User: How does a small protein grip a site that combines an exposed strand edge, which needs backbone hydrogen bonds, with hydrophobic side chains set among charged ones? The target is a bacterial MITD1 C-terminal phospholipase D-like domain-containing protein.

Target: MSFDDLFGKYLSWVRTITVTDPYIRLFHQIRNFMELLETILRFRTSGEEIHVHLVTCAEEGKPMQQLDQLTRIQESAQELGVYVTWTFDNSGSLHARHIVTDTGWKISLDRGLDIFLPYPMNDAFSFANKMQQFRRCRAFEVTYIRLQKQGCQALYED

Starting 65-residue minibinder: MSRFERFVEDLDAFAERLRERFGADLEPRMKETGNGIVIVITLKFPEMTPEEAREVIRAVHEFLD

Modelled complex:
């Protein structure tokens, strides 16, 4: 099972995606976000620019390292027509973990994007460790919600 | 029987099959809006092999089509 399996069906004709997850801070969490961007690229409708906005929290001890890593992803994605931006929520009240598309889908994940078991970095030349479809999954919940264009506040909250 | 009532019965039967075959729980919820009924579907996955998880996701997506 992969992010392609979870999300791919919902990415057709998408031009704007908002990803909310308080924990895109540490290297492996930022790698998870990069893997989501890879799925978005694979399912992109031909010739369309895609805007991906990340809402997350700043890493307390090393915010410059987080910022550098997100900036590297932004620069790389821009070359492929994917425009990545982010907001750091400093309120201390961000708990939501979901993906919202401009085509009217909200996909909530109890673990956010951290659903695959980690693999050792010193085993970087194993195809089975790099390919999501061969990685073992943690127990997790996914919720698919079709949003309405207007009139229902409950559809935008968990 | 209305189309809505038939869908609920089909959804309940499908959820039972997922639980029996894979141990995965499908928890549907219905919300009334000004534009009709919105279906909210939660899938709960136990720890499982990649192949089992893919089978569950594929089955859910086929049912929703």
């Amino acid at each position: 099972m992969s992010f392609d399996d979870l999300f791919g069906k919902y990415l057709s004709w998408v031009r704007t995606i908002t990803v909310t997850d308080p924990y895109i801070r540490l290297f492996h969490q930022i790698r998870n976000f990069m893997e989501l961007l890879e799925t978005i690229l694979r399912f992109r409708t031909s010739g369309e620019e895609i805007h991906v906005h990340l809402v997350t929290c700043a890493e307390e001890g090393k915010p410059m390292q987080q910022l550098d890593q997100l900036t590297r992803i932004q620069e790389s994605a821009q070359e492929l027509g994917v425009y990545v931006t982010w907001t750091f929520d400093n309120s201390g009240s961000l708990h939501a973990r979901h993906i919202v598309t401009d085509t009217g889908w909200k996909i909530s994940l109890d673990r956010g994007l951290d659903i695959f078991l980690p693999y050792p970095m010193n085993d970087a030349f194993s195809f089975a460790n790099k390919m999501q479809q061969f990685r073992r999954c943690r127990a997790f919940e996914v919720t698919y919600i079709r949003l309405q264009k207007q009139g229902c506040q409950a559809l935008y909250e968990d | 029987m209305s189309r809505f009532e038939r869908f609920v019965e089909d959804l309940d039967a499908f959820a039972e099959r997922l639980r029996e075959r894979f141990g995965a729980d499908l928890e549907p919820r219905m919300k009334e809006t000004g534009n009709g009924i919105v279906i909210v579907i939660t899938l709960k996955f136990p720890e499982m092999t990649p192949e089992e998880a893919r089978e569950v996701i594929r089955a859910v997506h086929e049912f929703l089509d």

Advisor: The binder's second strand pairs with that edge, its Ile41, Leu43 and Phe45 bonding to target Tyr144, Val142 and Phe140. Its second helix lies against target Met1, Asp5, Leu6, Lys9 and Tyr10. All structures and changes in binding here are computed, not measured.

User: Gain, loss or no change from V40I+I41F+R54V?

Advisor: A predicted loss. Binder Val40 and Ile41, beside target Ile145 and Tyr144, both grow, while helix residue Arg54 gives up its positive charge near target Asp5. The variant cannot be placed reliably, so the cause is unclear.

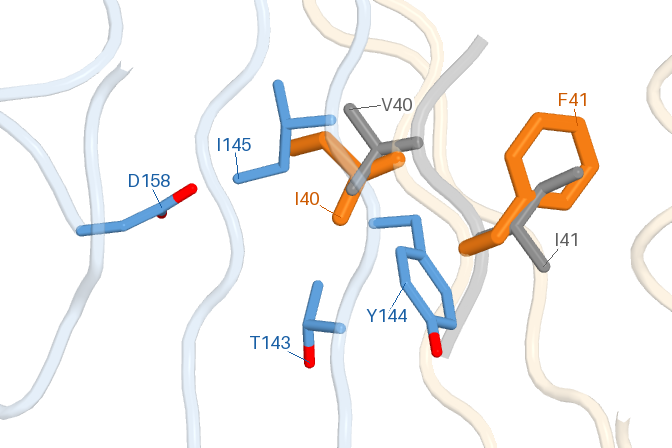
V40I+I41F near target Tyr144 and Ile145, with old side chains gray, new ones orange and target residues blue. Only one of the repeated predictions is pictured each time, with dashes for its possible hydrogen bonds; the text goes by what most predictions agree on, which may be fewer bonds.

User: Does A53E+L64Y+D65S make the association less stable?

Advisor: Yes, it is predicted to be less stable. The binder puts a charge where Ala53 meets target Met1, enlarges Leu64, and removes the Asp65 carboxylate that pairs with target Lys9. The new contacts are uncertain.

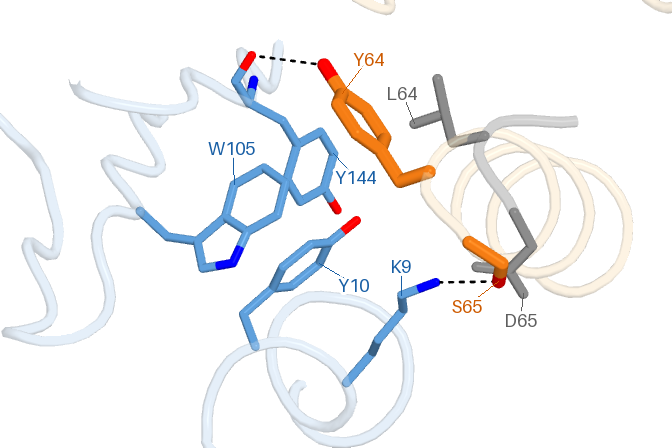
L64Y+D65S near target Lys9, Tyr10, Trp105 and Tyr144.

User: Does T33L+N35S+L43I outperform the parent sequence?

Advisor: No, they are predicted to bind alike, and the parent stays. Binder Ile43 keeps leucine's backbone bond and packing with target Val142. In the binder's loop, Leu33 reaches target Leu155, while Ser35 makes no lasting contact.

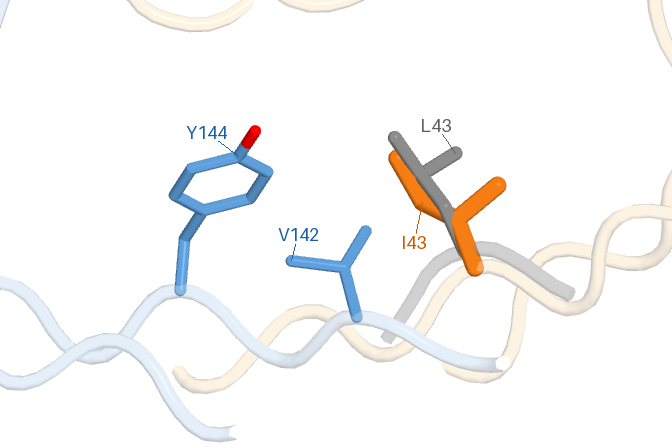
L43I beside target Val142 and Tyr144.

User: What happens to binding with I39F+M48A+T49E?

Advisor: Predicted binding decreases. In the parent, strand residue Ile39 only grazes target Tyr144 to Arg146, and loop residues Met48 and Thr49 brush target Arg136. With no dependable model of the variant, these light contacts do not explain the loss.

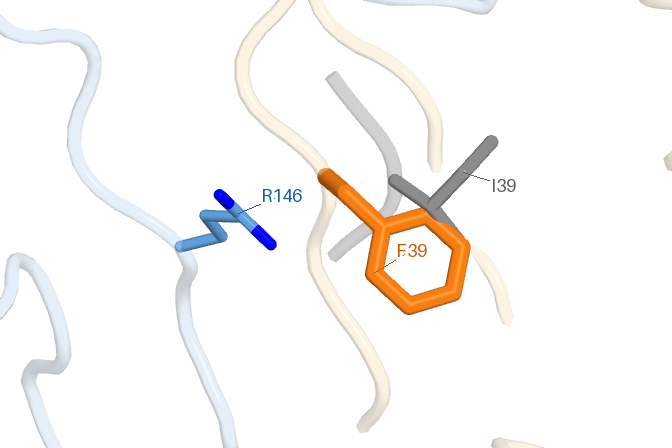
I39F beside target Arg146.

User: Explain whether N35G+F45V gains or loses affinity.

Advisor: It gains greatly in predicted affinity and becomes the parent sequence. Binder Val45 keeps phenylalanine's backbone bond and packing with target Phe140, Gly35 stays peripheral, and binder His61 adds a hydrogen bond to target Tyr144. Valine may favor the strand and glycine ease the loop, but neither is tested alone.

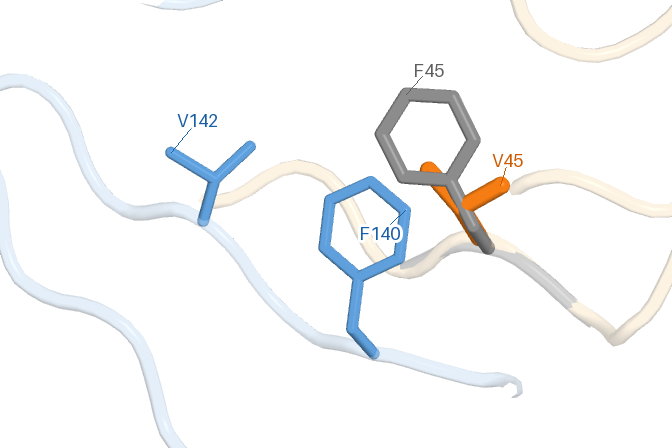
F45V beside target Phe140 and Val142.

User: Does P46M+P50V+H61F destabilize the association?

Advisor: Yes, it is predicted to be far less stable. Phenylalanine cannot make binder His61's hydrogen bonds to target Tyr10 and Tyr144. Removing both prolines may also loosen the binder's loop and helix start near target Arg135, though the variant's placement is unresolved.

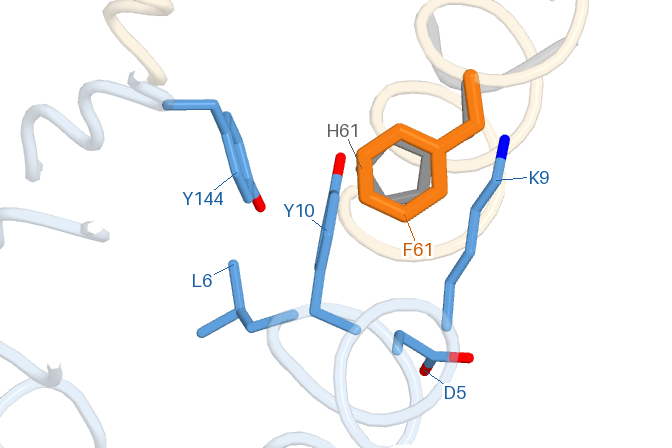
H61F near target Lys9, Tyr10 and Tyr144.

User: Does G35R+G36M+R54I bind better than the parent sequence?

Advisor: No, it is predicted to bind far worse. Isoleucine cannot keep binder Arg54's salt bridge to target Asp5, and replacing both glycines may strain the loop near target Gln148. No trustworthy structure distinguishes these possibilities.

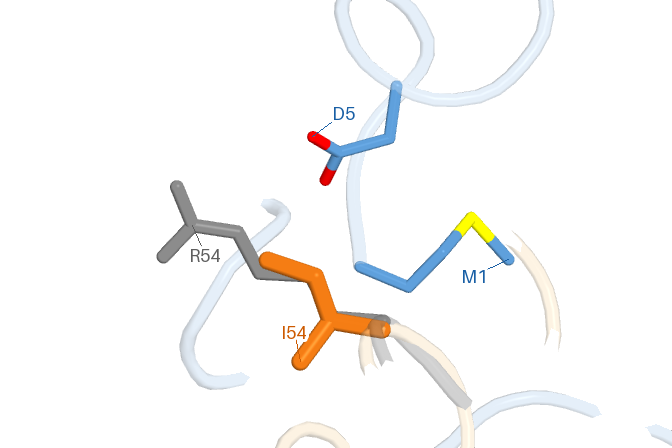
R54I near target Met1 and Asp5.

User: Suppose I37V+V40L+I41V goes in. What happens?

Advisor: Predicted binding decreases. Binder Leu40 still rests on target Ile145 and Val41 still pairs with target Tyr144. Binder Val37, however, lacks Ile37's backbone hydrogen bond to target Gln148, which may loosen that end of the strand.

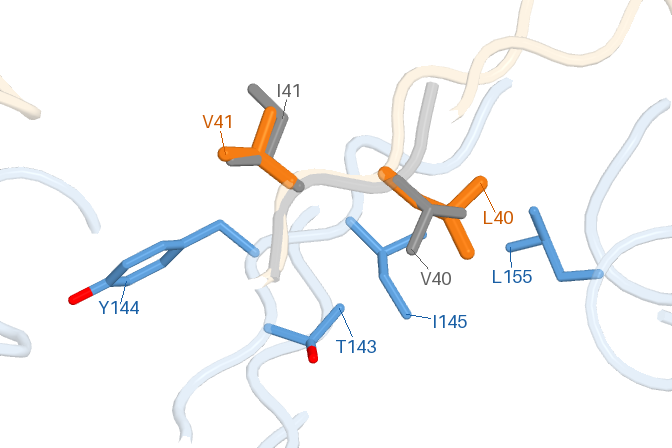
V40L+I41V near target Thr143, Tyr144 and Ile145.

User: Does I37Q+I57L gain or lose affinity?

Advisor: It loses predicted affinity. Binder position 37 again gives up its bond to target Gln148. On the helix, Leu57 keeps isoleucine's contacts with target Asp5 and Leu6 and adds Met1, so touching more residues is no guarantee.

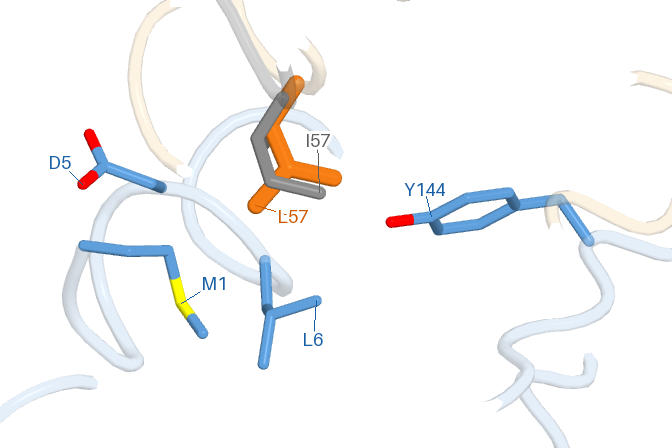
I57L near target Met1, Asp5 and Leu6.

User: Gain, loss or no change from I37R+I39E+A53L?

Advisor: A predicted gain, and this becomes the parent sequence. Where binder Ala53 touches target Met1, Leu53 reaches target Cys137 and Phe140, plausibly a better hydrophobic fit. Binder Glu39 and Met48 add backbone bonds to target Arg146 and Cys137, extending the pairing at both ends. Together these may outweigh lost helix contacts with target Met1 and Lys9, and binder Arg37's closeness to the similarly charged target Arg146.

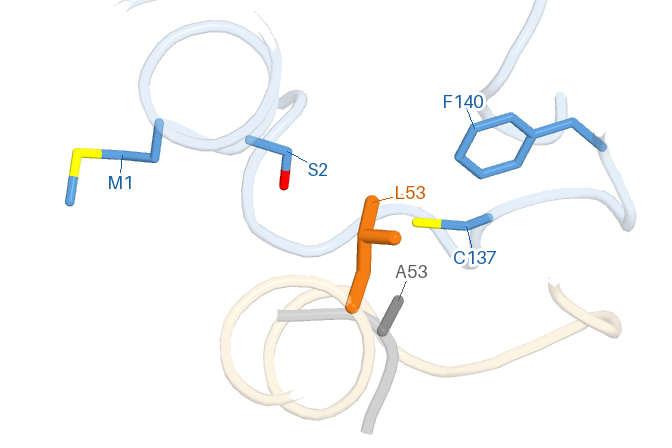
A53L near target Met1, Cys137 and Phe140.

User: Does I41L+I57M+D65S make the association less stable?

Advisor: No, it is predicted to be more stable, and all three carry forward. Binder Met57 keeps its hold on target Asp5 and Leu6 and also reaches Tyr144, perhaps through its longer, flexible side chain. Binder Leu41 retains the backbone bond to that tyrosine but not the packing. Ser65 gives up the salt bridge to target Lys9, which appears dispensable here.

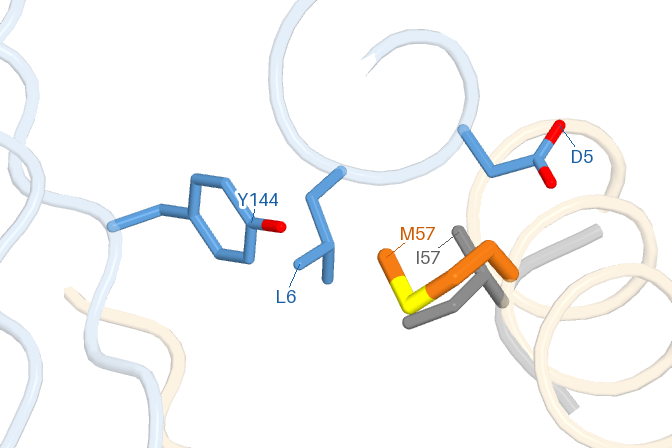
I57M near target Asp5, Leu6 and Tyr144.

User: Does P46A+R54N outperform the parent sequence?

Advisor: No, it underperforms in the prediction. Binder Asn54 adds a hydrogen bond to the existing contact with target Asp5, and Ala46, like proline, only skims the target's loop. The contacts do not explain the decline; lost loop rigidity is one possibility.

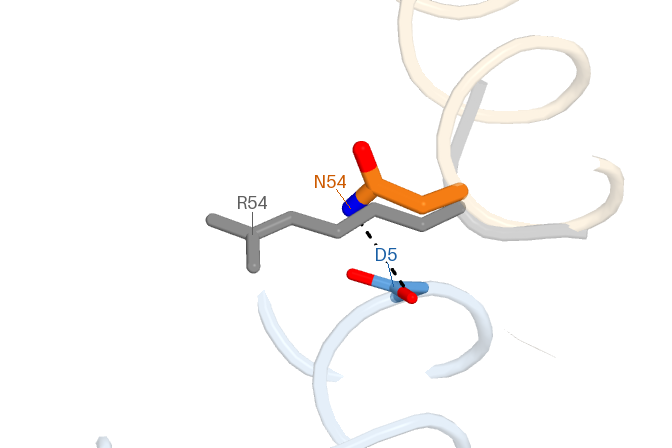
R54N beside target Asp5.

User: What does R29V+L41I+L53N do to binding?

Advisor: Predicted binding drops sharply. Binder Leu53 lies against target Leu6, Phe116 and Phe140, whereas Asn53 bonds to the backbone of target Met1, Gln132 and Arg135, and the binder shifts. Losing that hydrophobic anchor is the likeliest cause, since binder Ile41 keeps its pairing and position 29 stays off the interface.

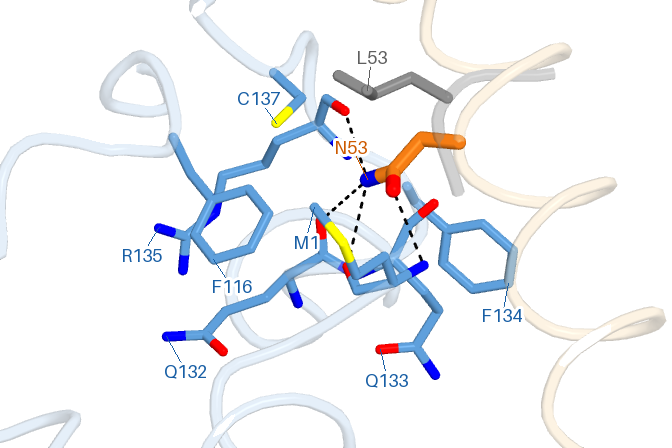
L53N near target Met1, Phe116, Gln132 and Arg135, with the old binder overlaid on the new pose.

User: Explain whether V38I+R54H+H61N gains or loses affinity.

Advisor: It gains predicted affinity and becomes the parent sequence. Binder His54 adds a hydrogen bond to target Asp5, Asn61 keeps target Lys9 but releases Tyr10, and Ile38 has no stable target contact. Asn54 also bonds to Asp5 in a losing variant, so that bond alone is an incomplete explanation.

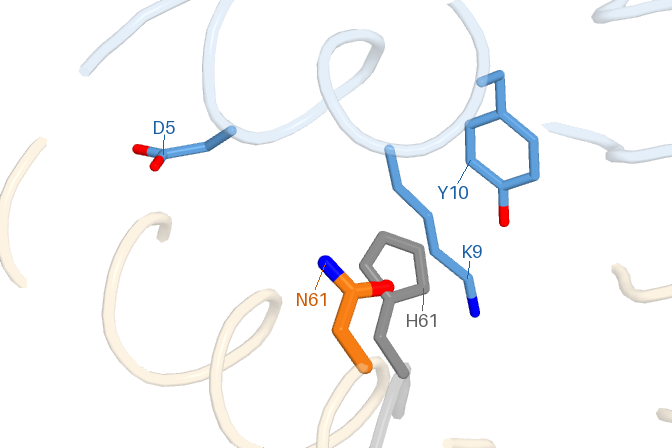
H61N near target Asp5, Lys9 and Tyr10.

User: Gain, loss or no change from M30Y+T49S+P50G?

Advisor: A predicted gain, which carries forward. At the start of the binder's second helix, Pro50's packing against target Arg135 gives way to a backbone hydrogen bond from Gly50. Glycine has the amide hydrogen that proline lacks, which may help. Binder Ser49 touches lightly and Tyr30 makes no steady contact, but either could contribute.

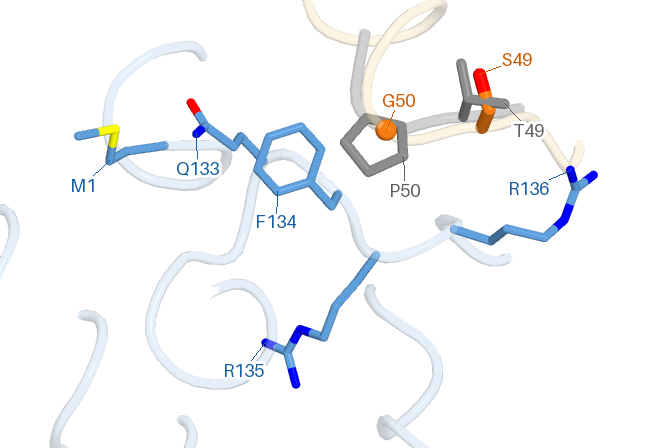
P50G+T49S near target Phe134, Arg135 and Arg136.

User: Does K44H+E47W+H54Y destabilize the association?

Advisor: Yes, predicted stability falls. Binder Trp47 spreads over target Leu117 and Cys137 to Ala139, but forfeits Glu47's salt bridge to target Arg136. Tyr54 loses the hydrogen bond to target Asp5, and His44 draws back from target Glu141. The added bulk apparently fails to repay these losses.

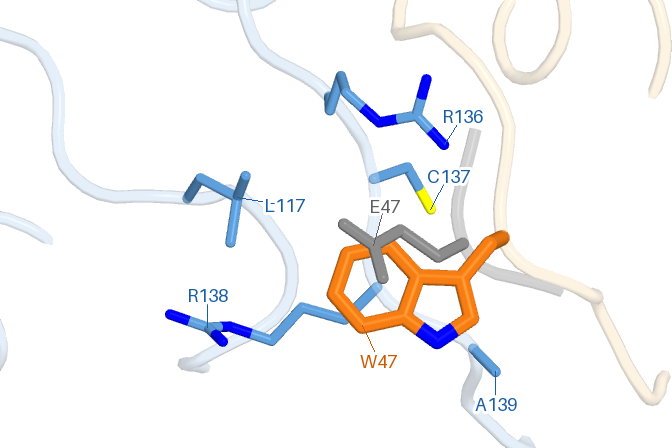
E47W near target Leu117, Arg136 and Arg138.

User: Does E39Y+E47D+M57N outperform the parent sequence?

Advisor: No, it is predicted to bind far worse. Binder Asp47 keeps the salt bridge, while Tyr39 trades light strand contacts for target Ala154 as other binder residues also engage the target's tail. Binder Asn57 still meets target Asp5 and Leu6, but a polar amide probably suits that leucine less well than methionine does.

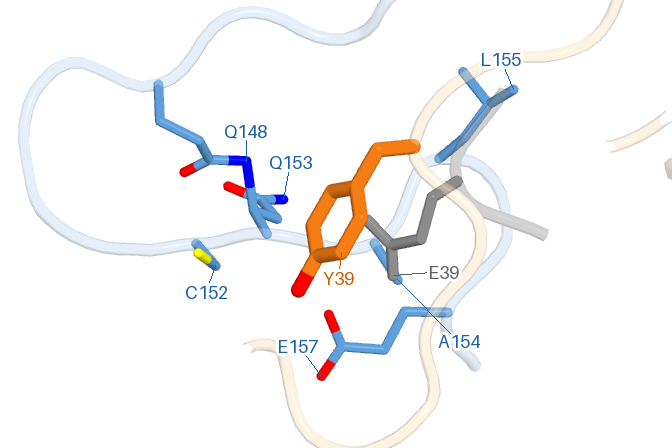
E39Y near target Gln148, Ala154 and Leu155.

User: Which design is best overall, and what does this target want?

Advisor: The variant that adds M30Y+T49S+P50G to the earlier retained substitutions is best, with predicted binding far better than the start and a confidently modelled interface.

Final sequence: MSRFERFVEDLDAFAERLRERFGADLEPRYKETGGGRIEVLTLKVPEMSGEELHEVMRAVNEFLS

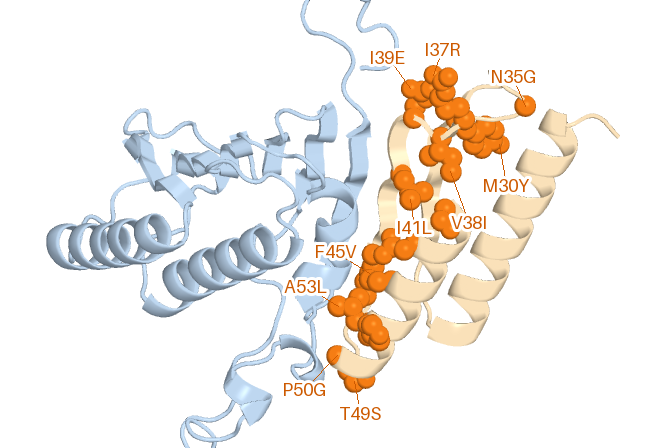
The final complex, with the target pale blue, the binder pale orange and side chains that differ from the start as orange spheres.

The predictions favor a binder strand with aliphatic residues at 41, 43 and 45, paired with target Tyr144, Val142 and Phe140. Just beyond it, they favor Glu47 opposite target Arg136, and backbone bonds from Met48 and Gly50 to target Cys137 and Arg135. Along the binder's helix, they favor hydrophobic Leu53 against target Phe116 and Phe140, Met57 against target Leu6, hydrogen-bonding His54 at target Asp5, and polar Asn61 beside target Lys9.

They disfavor variants with polar residues at binder positions 53 or 57, aliphatic ones at 54, or large hydrophobic rings at 47 or 61. Because every variant combines substitutions, each of these preferences is an inference.